# A helical minibinder against UPF0297 protein GX291_04550

The binder covers a mostly helical surface toward the C-terminus of UPF0297 protein GX291_04550, from Bacillota. This surface runs from a cluster of charged residues along a nonpolar stretch to the terminal loop, and the 91-residue minibinder lays its first two helices against it. The structures are computed, so every effect on binding is a prediction, not a measurement.

Target sequence: MSENLNNTMKYDGFQEQELSMSEVIRIVYRALKERGYEPENQIVGYILSGDPTYITSHNDARKLVRQVERDDLLAAILKSYIENEKIAE

Starting binder: SSPVREFMIPIQALLFPVAAKNPEKMRKFSRLLDRHLELKRRRASDEELRRLAEEMLEEIEPPESVLEEILERASAEPSRAVVERVRRRRQ

Predicted complex (target, then binder):
């Protein structure tokens, strides 16, 4: 580690501003719940339709979902479920 | 997002229940999801994503009714062609 490499160069493919998909879902879920929605219904609706109005603007949740691709979000959700349930060896 | 990325949504959503019925298919599906995420990290081409979609359909071997539902949700000709190629190979 050299003395002046504390900038973002060491992290070019991995930046602080990129939230994990797990963090995105957690923030979005809570925002929807606080606004009285059923979060699962709204998140599925968004993923299937691409219509960001499924996601409340509360806590910037809508802005957050627009920063990620829906297919990547879905893949991450499914992967997390498969891993947590130990479905695949 | 590109038309092929839109196509990956129904692929993943409709293949998951099929894979969930069979541990071997679920292991294949899990590996294919890893490849999807890796292709995103590499900013892979639409062609690479279409090949992945085709591979997912081949490996998971969904019933014809599921292929028809995926085809209904395909919005672009290259994506529809993927499904039609898989259907032809089953004949």
């Amino acid at each position: 580690m050299s003395e002046n490499l504390n900038n973002t160069m060491k992290y070019d493919g991995f930046q602080e501003q990129e939230l994990s998909m797990s963090e995105v879902i957690r923030i979005v879920y809570r925002a929807l719940k606080e606004r009285g929605y059923e979060p699962e219904n709204q998140i599925v609706g968004y993923i299937l339709s691409g219509d960001p109005t499924y996601i409340t603007s509360h806590n910037d949740a809508r802005k957050l979902v627009r920063q990620v691709e829906r297919d990547d979000l879905l893949a991450a959700i499914l992967k997390s479920y498969i891993e947590n349930e130990k479905i695949a060896e | 997002s590109s038309p092929v990325r839109e196509f990956m949504i129904p692929i993943q959503a409709l293949l998951f229940p099929v894979a969930a019925k069979n541990p071997e298919k679920m292991r294949k599906f899990s590996r294919l999801l890893d490849r999807h995420l890796e292709l995103k990290r590499r900013r892979a081409s639409d062609e690479e994503l279409r090949r992945l979609a085709e591979e997912m359909l081949e490996e998971i071997e969904p019933p014809e009714s599921v292929l028809e539902e995926i085809l209904e949700r395909a919005s672009a000709e290259p994506s529809r062609a993927v499904v039609e190629r898989v259907r032809r190979r089953r004949q």

All substitutions are in the binder. Each step is made on, and compared with, the working design, meaning the best one so far.

## Step 1: F16W/F29L

What happens if one phenylalanine grows, on helix 1, while another shrinks, on helix 2?

Prediction: The modelled interface deteriorates. F16 originally packs against target L78, Y81 and I82, and F29 against L78 and I82. The variant has no reliable pose. This shared nonpolar patch may be sensitive to shape, though either substitution could be responsible.

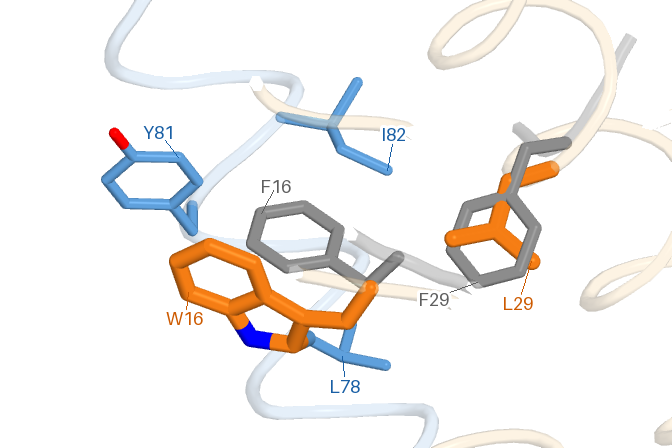
F16W/F29L beside target L78, Y81 and I82, with old side chains gray, new ones orange and target residues blue. Throughout, dashed lines are the polar contacts of just the one model drawn; a bond that most other predictions lack is treated as absent in the text.

## Step 2: L33Q

Can polar glutamine replace a leucine on helix 2?

Prediction: The modelled interface gets worse, and the binder's placement becomes uncertain. L33 rests on target A75 and L78, whose side chains offer an amide no hydrogen-bonding partner, so leucine probably suits them better.

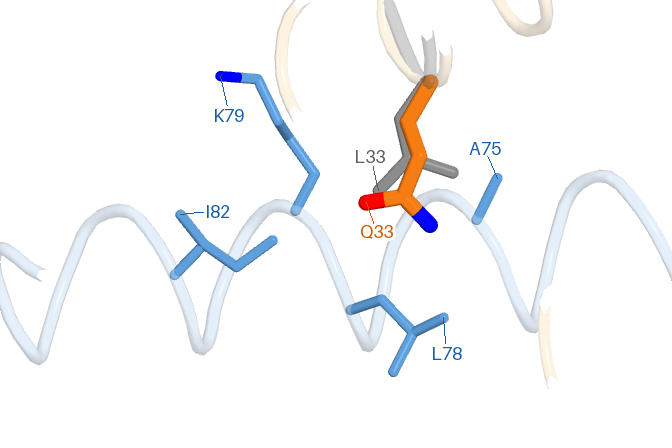
L33Q overlaid on the earlier pose, near target A75, L78, K79 and I82.

## Step 3: S30E

What does a longer, negatively charged side chain do on helix 2?

Prediction: It improves the modelled interface. Serine's hydrogen bond to target K79 becomes a salt bridge, and glutamate also packs against target I82. These gains apparently outweigh the nearby like charge of target E83 and the loss of binder I9's contact with target I47. S30E joins the working design.

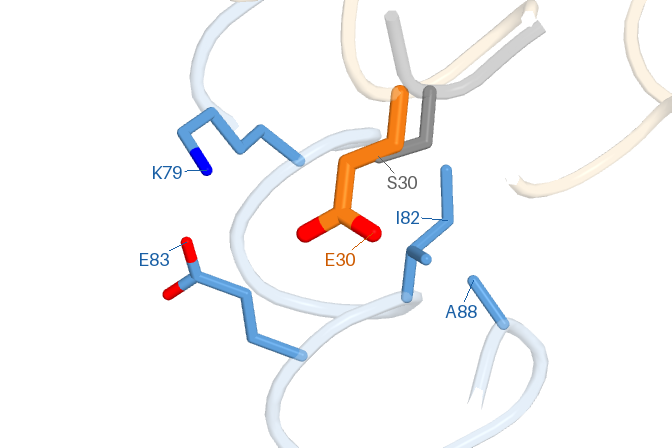
S30E with target K79, I82 and E83.

## Step 4: R5F/F16Q

How does helix 1 fare with an arginine made aromatic and a phenylalanine made polar?

Prediction: The modelled interface deteriorates sharply, leaving no dependable pose. Phenylalanine cannot form R5's salt bridges to target D71 and D72, and glutamine lacks the ring F16 sets against target L78, Y81 and I82. Either loss could be costly.

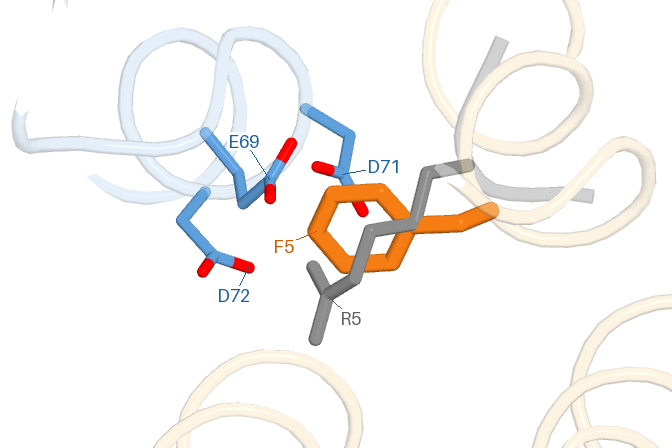
R5F overlaid on the earlier pose, near target E69, D71 and D72.

## Step 5: E6R/F29M

What follows from reversing a charge on helix 1 and replacing a ring on helix 2?

Prediction: The result is a poorer modelled interface, with no settled placement. E6 pairs with target R70, which an arginine would tend to repel. Flexible methionine may also cover target L78 and I82 less well than F29. The two effects cannot be separated.

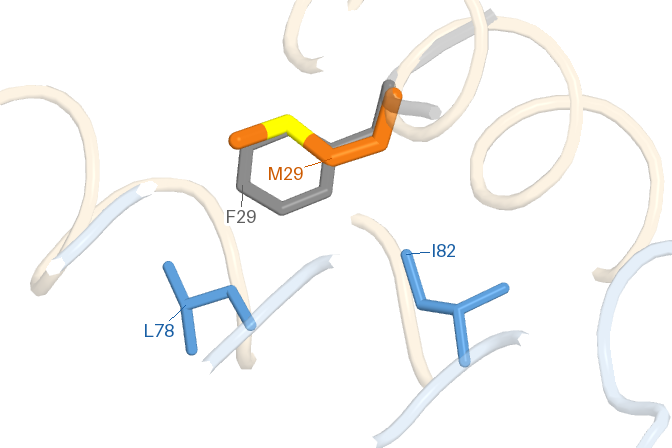
F29M beside target L78 and I82.

## Step 6: R27L

Can leucine stand in for an arginine on helix 2?

Prediction: The modelled interface deteriorates, and the pose is in doubt. R27's one notable contact is packing against target A88 in the terminal loop. Leucine would seem a reasonable neighbour for alanine, so the contacts do not explain this result.

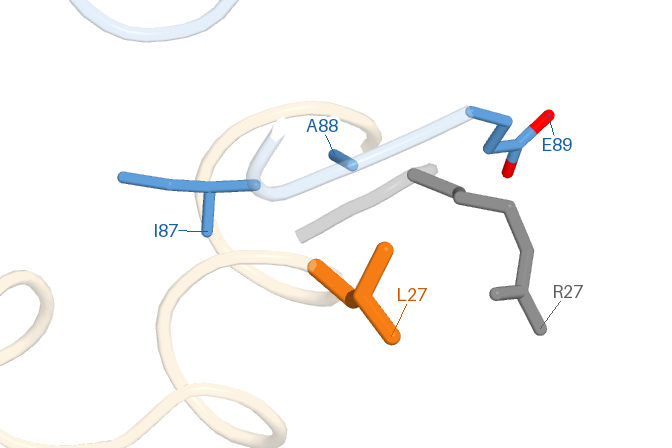
R27L near target I87, A88 and E89.

## Step 7: S1K/R5E

What if the N-terminal residue becomes positive while position 5 turns negative?

Prediction: The modelled interface suffers. E5 still packs against target D71, but gives up arginine's salt bridges and sits near the like charges of target E69 and D71. K1, much like serine, only grazes the target. Binder K40 gains salt bridges to target E69 and D71, while binder H36 loses its hydrogen bond to target D72. The charge reversal is the likelier cause, though it is not isolated.

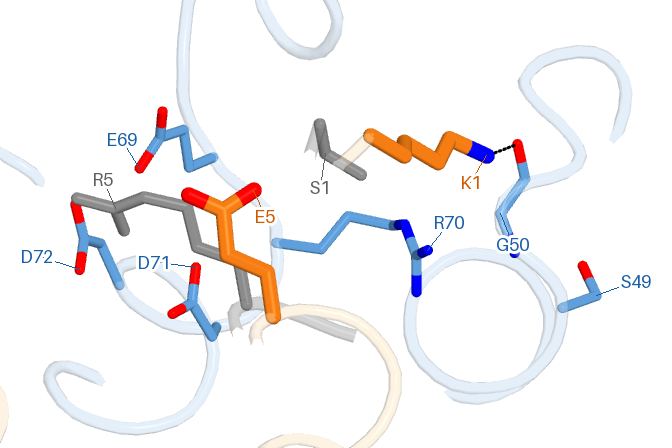
S1K/R5E near target E69, R70, D71 and D72.

## Step 8: M8L/H36K

How do leucine on helix 1 and lysine on helix 2 perform together?

Prediction: The modelled interface improves greatly. H36's hydrogen bonds to target D71 and D72 give way to salt bridges from K36, which is more reliably charged than histidine. L8 only brushes target D71, where methionine packs against it, and binder Q12 loses a hydrogen bond to the backbone of target A75. Charge pairing is a plausible explanation, but the gain belongs to both substitutions, and both are carried forward.

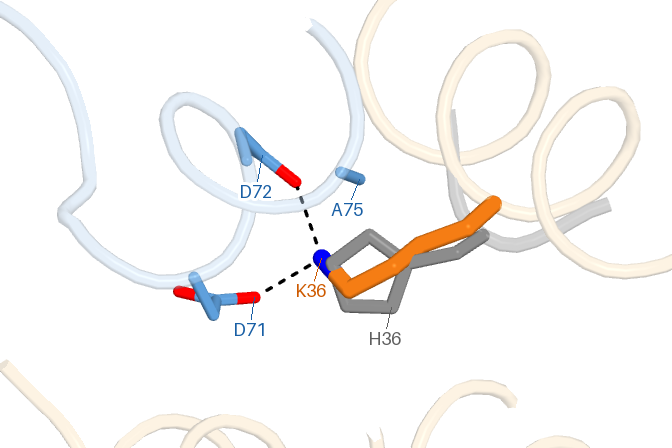
H36K with target D71, D72 and A75.

## Step 9: R5S/E6G

What comes of trimming two charged neighbours on helix 1?

Prediction: The modelled interface deteriorates. S5 hydrogen-bonds to target E69 but lacks arginine's salt bridges to target D71 and D72. G6 makes no lasting contact, giving up the pairing with target R70. Binder K40 gains a salt bridge to target E69, while binder E30 loses its own to target K79. The net loss of charge pairs probably matters, and glycine may also loosen the helix.

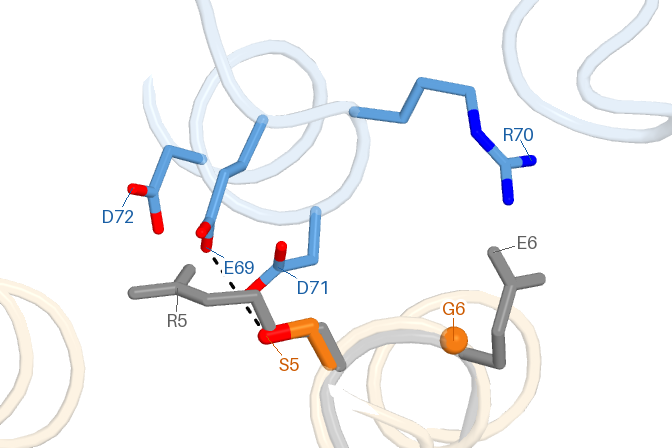
R5S/E6G near target E69, R70, D71 and D72.

## Step 10: R5Y

Can tyrosine, with its ring and hydroxyl, take the place of this arginine?

Prediction: A large deterioration of the modelled interface follows, with no trustworthy pose. This step isolates position 5. Like phenylalanine, glutamate and serine, tyrosine lacks a positive charge, which suggests that R5's pairing with target D71 and D72 is important.

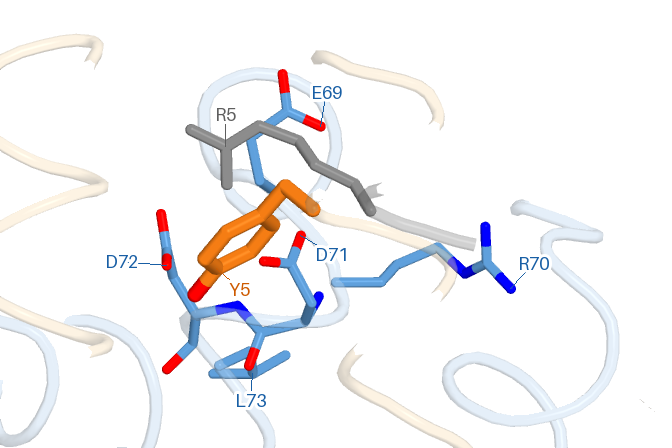
R5Y overlaid on the earlier pose, near target E69, D71 and D72.

## Step 11: L33M

What about exchanging leucine for another nonpolar residue on helix 2?

Prediction: The modelled interface becomes much worse, and the binder cannot be placed with confidence. In the working design, L33 lies against target A75, L78 and K79. Glutamine and methionine are both unbranched and both lose ground, so leucine's branched shape may matter as well as its hydrophobicity.

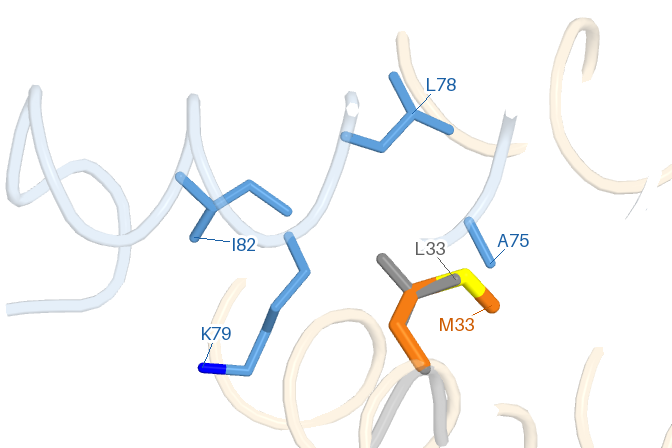
L33M overlaid on the earlier pose, near target A75, L78 and K79.

## Step 12: E6F/I9L

How does helix 1 respond when glutamate becomes aromatic and isoleucine becomes its isomer?

Prediction: The modelled interface deteriorates severely, without a credible pose. F6 cannot keep the salt bridge to target R70, and leucine moves the branch point of I9, which packs against target R70 and D71. Neither substitution can be blamed individually.

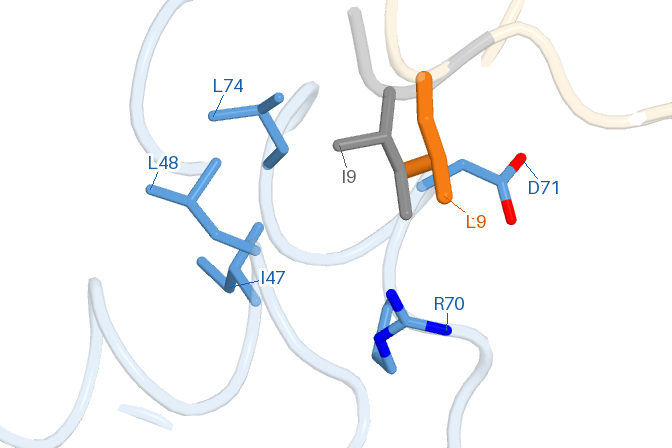
I9L overlaid on the earlier pose, near target I47, R70 and D71.

## Step 13: K36R

Are lysine and arginine interchangeable at this helix 2 position?

Prediction: With arginine, the modelled interface is far poorer. R36 keeps the salt bridges to target D71 and D72 and adds a hydrogen bond to D71's backbone. Binder K40 also gains bridges to both aspartates, but binder R5 loses its packing and salt bridge with D71. The bulkier group may crowd R5 out, although the contacts alone hardly explain so large a drop.

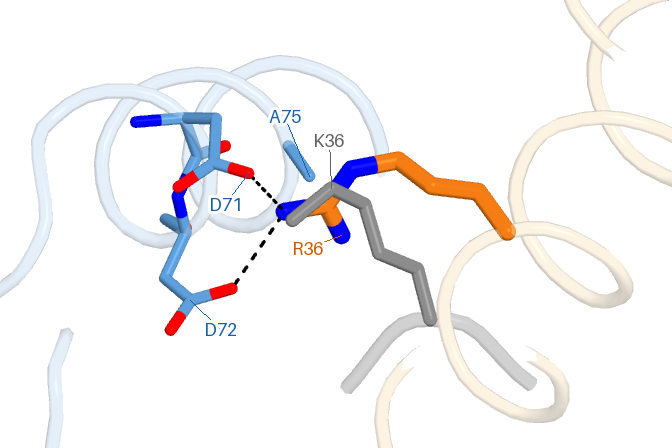
K36R with target D71, D72 and A75.

## Step 14: M26L/D34G

What happens when helix 2 trades methionine for leucine and aspartate for glycine?

Prediction: The modelled interface is essentially unchanged. L26 keeps methionine's packing on target I82 and I87 but not A88. G34 gives up aspartate's salt bridge to target K79, and binder E30's bridge to that lysine also disappears. These contacts seem dispensable in this combination, but the working design stays as it is.

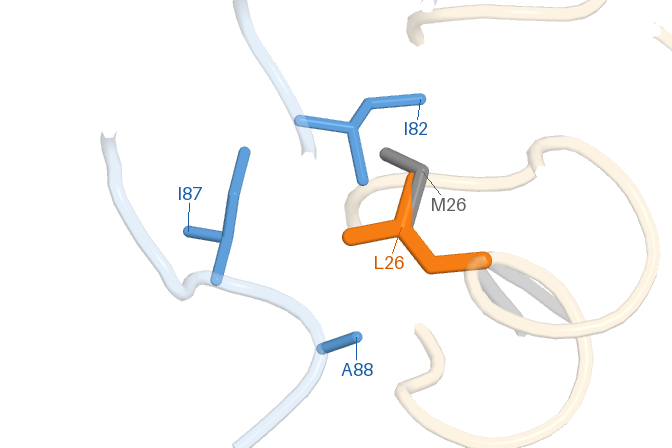
M26L beside target I82, I87 and A88.

## Step 15: L37Y

How does a large aromatic residue do in place of this helix 2 leucine?

Prediction: The modelled interface deteriorates steeply, and no convincing pose emerges. L37 sits against target A75, A76 and K79. Alanines let a partner helix approach closely, probably leaving too little room for tyrosine.

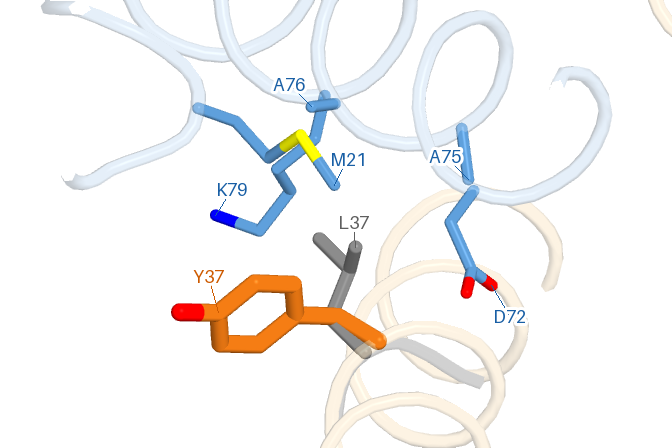
L37Y overlaid on the earlier pose, near target A75, A76 and K79.

## Step 16: Q12M

What if a glutamine on helix 1 becomes a nonpolar residue of similar length?

Prediction: The modelled interface improves. Q12 hydrogen-bonds to the backbone of target D71 and packs against target L74 and A75, whereas M12 packs against all three. Nonpolar contact appears to be worth more here than that bond and another lost between binder S1 and target E69. Q12M enters the working design.

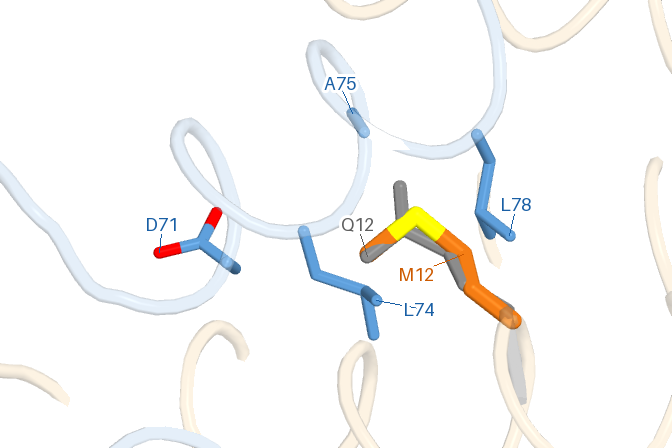
Q12M with target D71, L74 and A75.

## Step 17: I9V

What does removing one carbon from this helix 1 isoleucine do?

Prediction: The modelled interface holds about level. V9 retains the packing on target R70 and D71 and adds target I47 and L48, while binder E6 loses its salt bridge to R70. The changes may offset each other, and the working design keeps isoleucine.

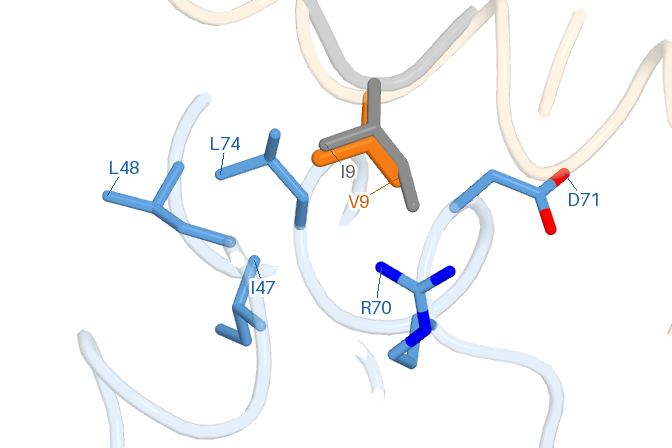
I9V near target I47, L48, R70 and D71.

## Step 18: L8F

How does phenylalanine compare with leucine at position 8 on helix 1?

Prediction: It makes the modelled interface deteriorate. Both side chains merely skim target D71, so the ring adds bulk without adding packing. The contacts offer no clear reason for the decline.

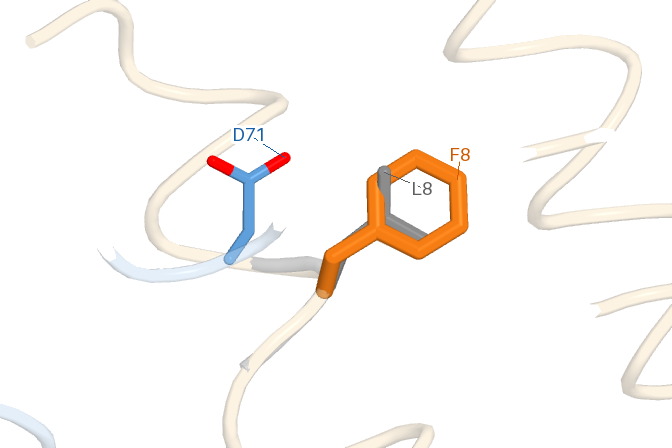
L8F beside target D71.

## The resulting design

The best design overall carries M8L/Q12M/S30E/H36K. Its modelled interface is confidently placed and far better than the starting one.

Final binder: SSPVREFLIPIMALLFPVAAKNPEKMRKFERLLDRKLELKRRRASDEELRRLAEEMLEEIEPPESVLEEILERASAEPSRAVVERVRRRRQ

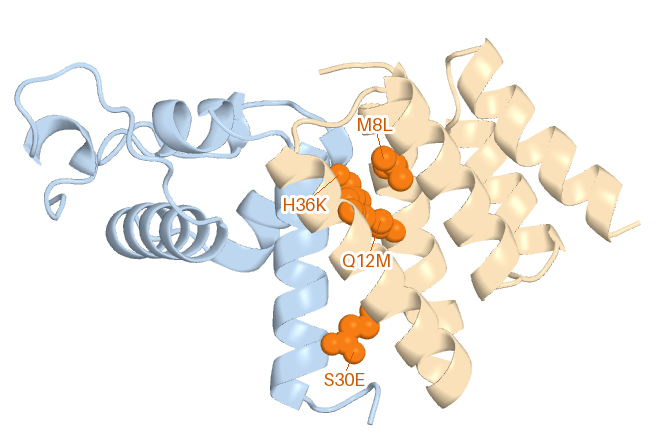
The final complex, with the target pale blue, the binder pale orange and side chains that differ from the start as orange spheres.

## What this target wants from a binder

At target D71 and D72, the predictions favor positive side chains, specifically arginine at binder position 5 and lysine at 36. Near the target's positive residues they favor acids: glutamate at 30 beside K79 and, less certainly, at 6 beside R70. The K79 salt bridges can be lost without a predicted penalty in at least one combination.

Along target L74, A75, A76, L78, Y81 and I82, they favor closely fitted nonpolar residues: methionine at binder position 12 and leucine at 33 and 37. The phenylalanines at 16 and 29 also look worth keeping, though they are only ever changed alongside another residue. Position 9 accepts isoleucine or valine, and arginine is preferred to leucine at 27.

The predictions argue against removing the positive charge at binder position 5, placing aromatic bulk at 8 or 37, and assuming that similar residues are interchangeable, since L33M and K36R each carry a large predicted cost.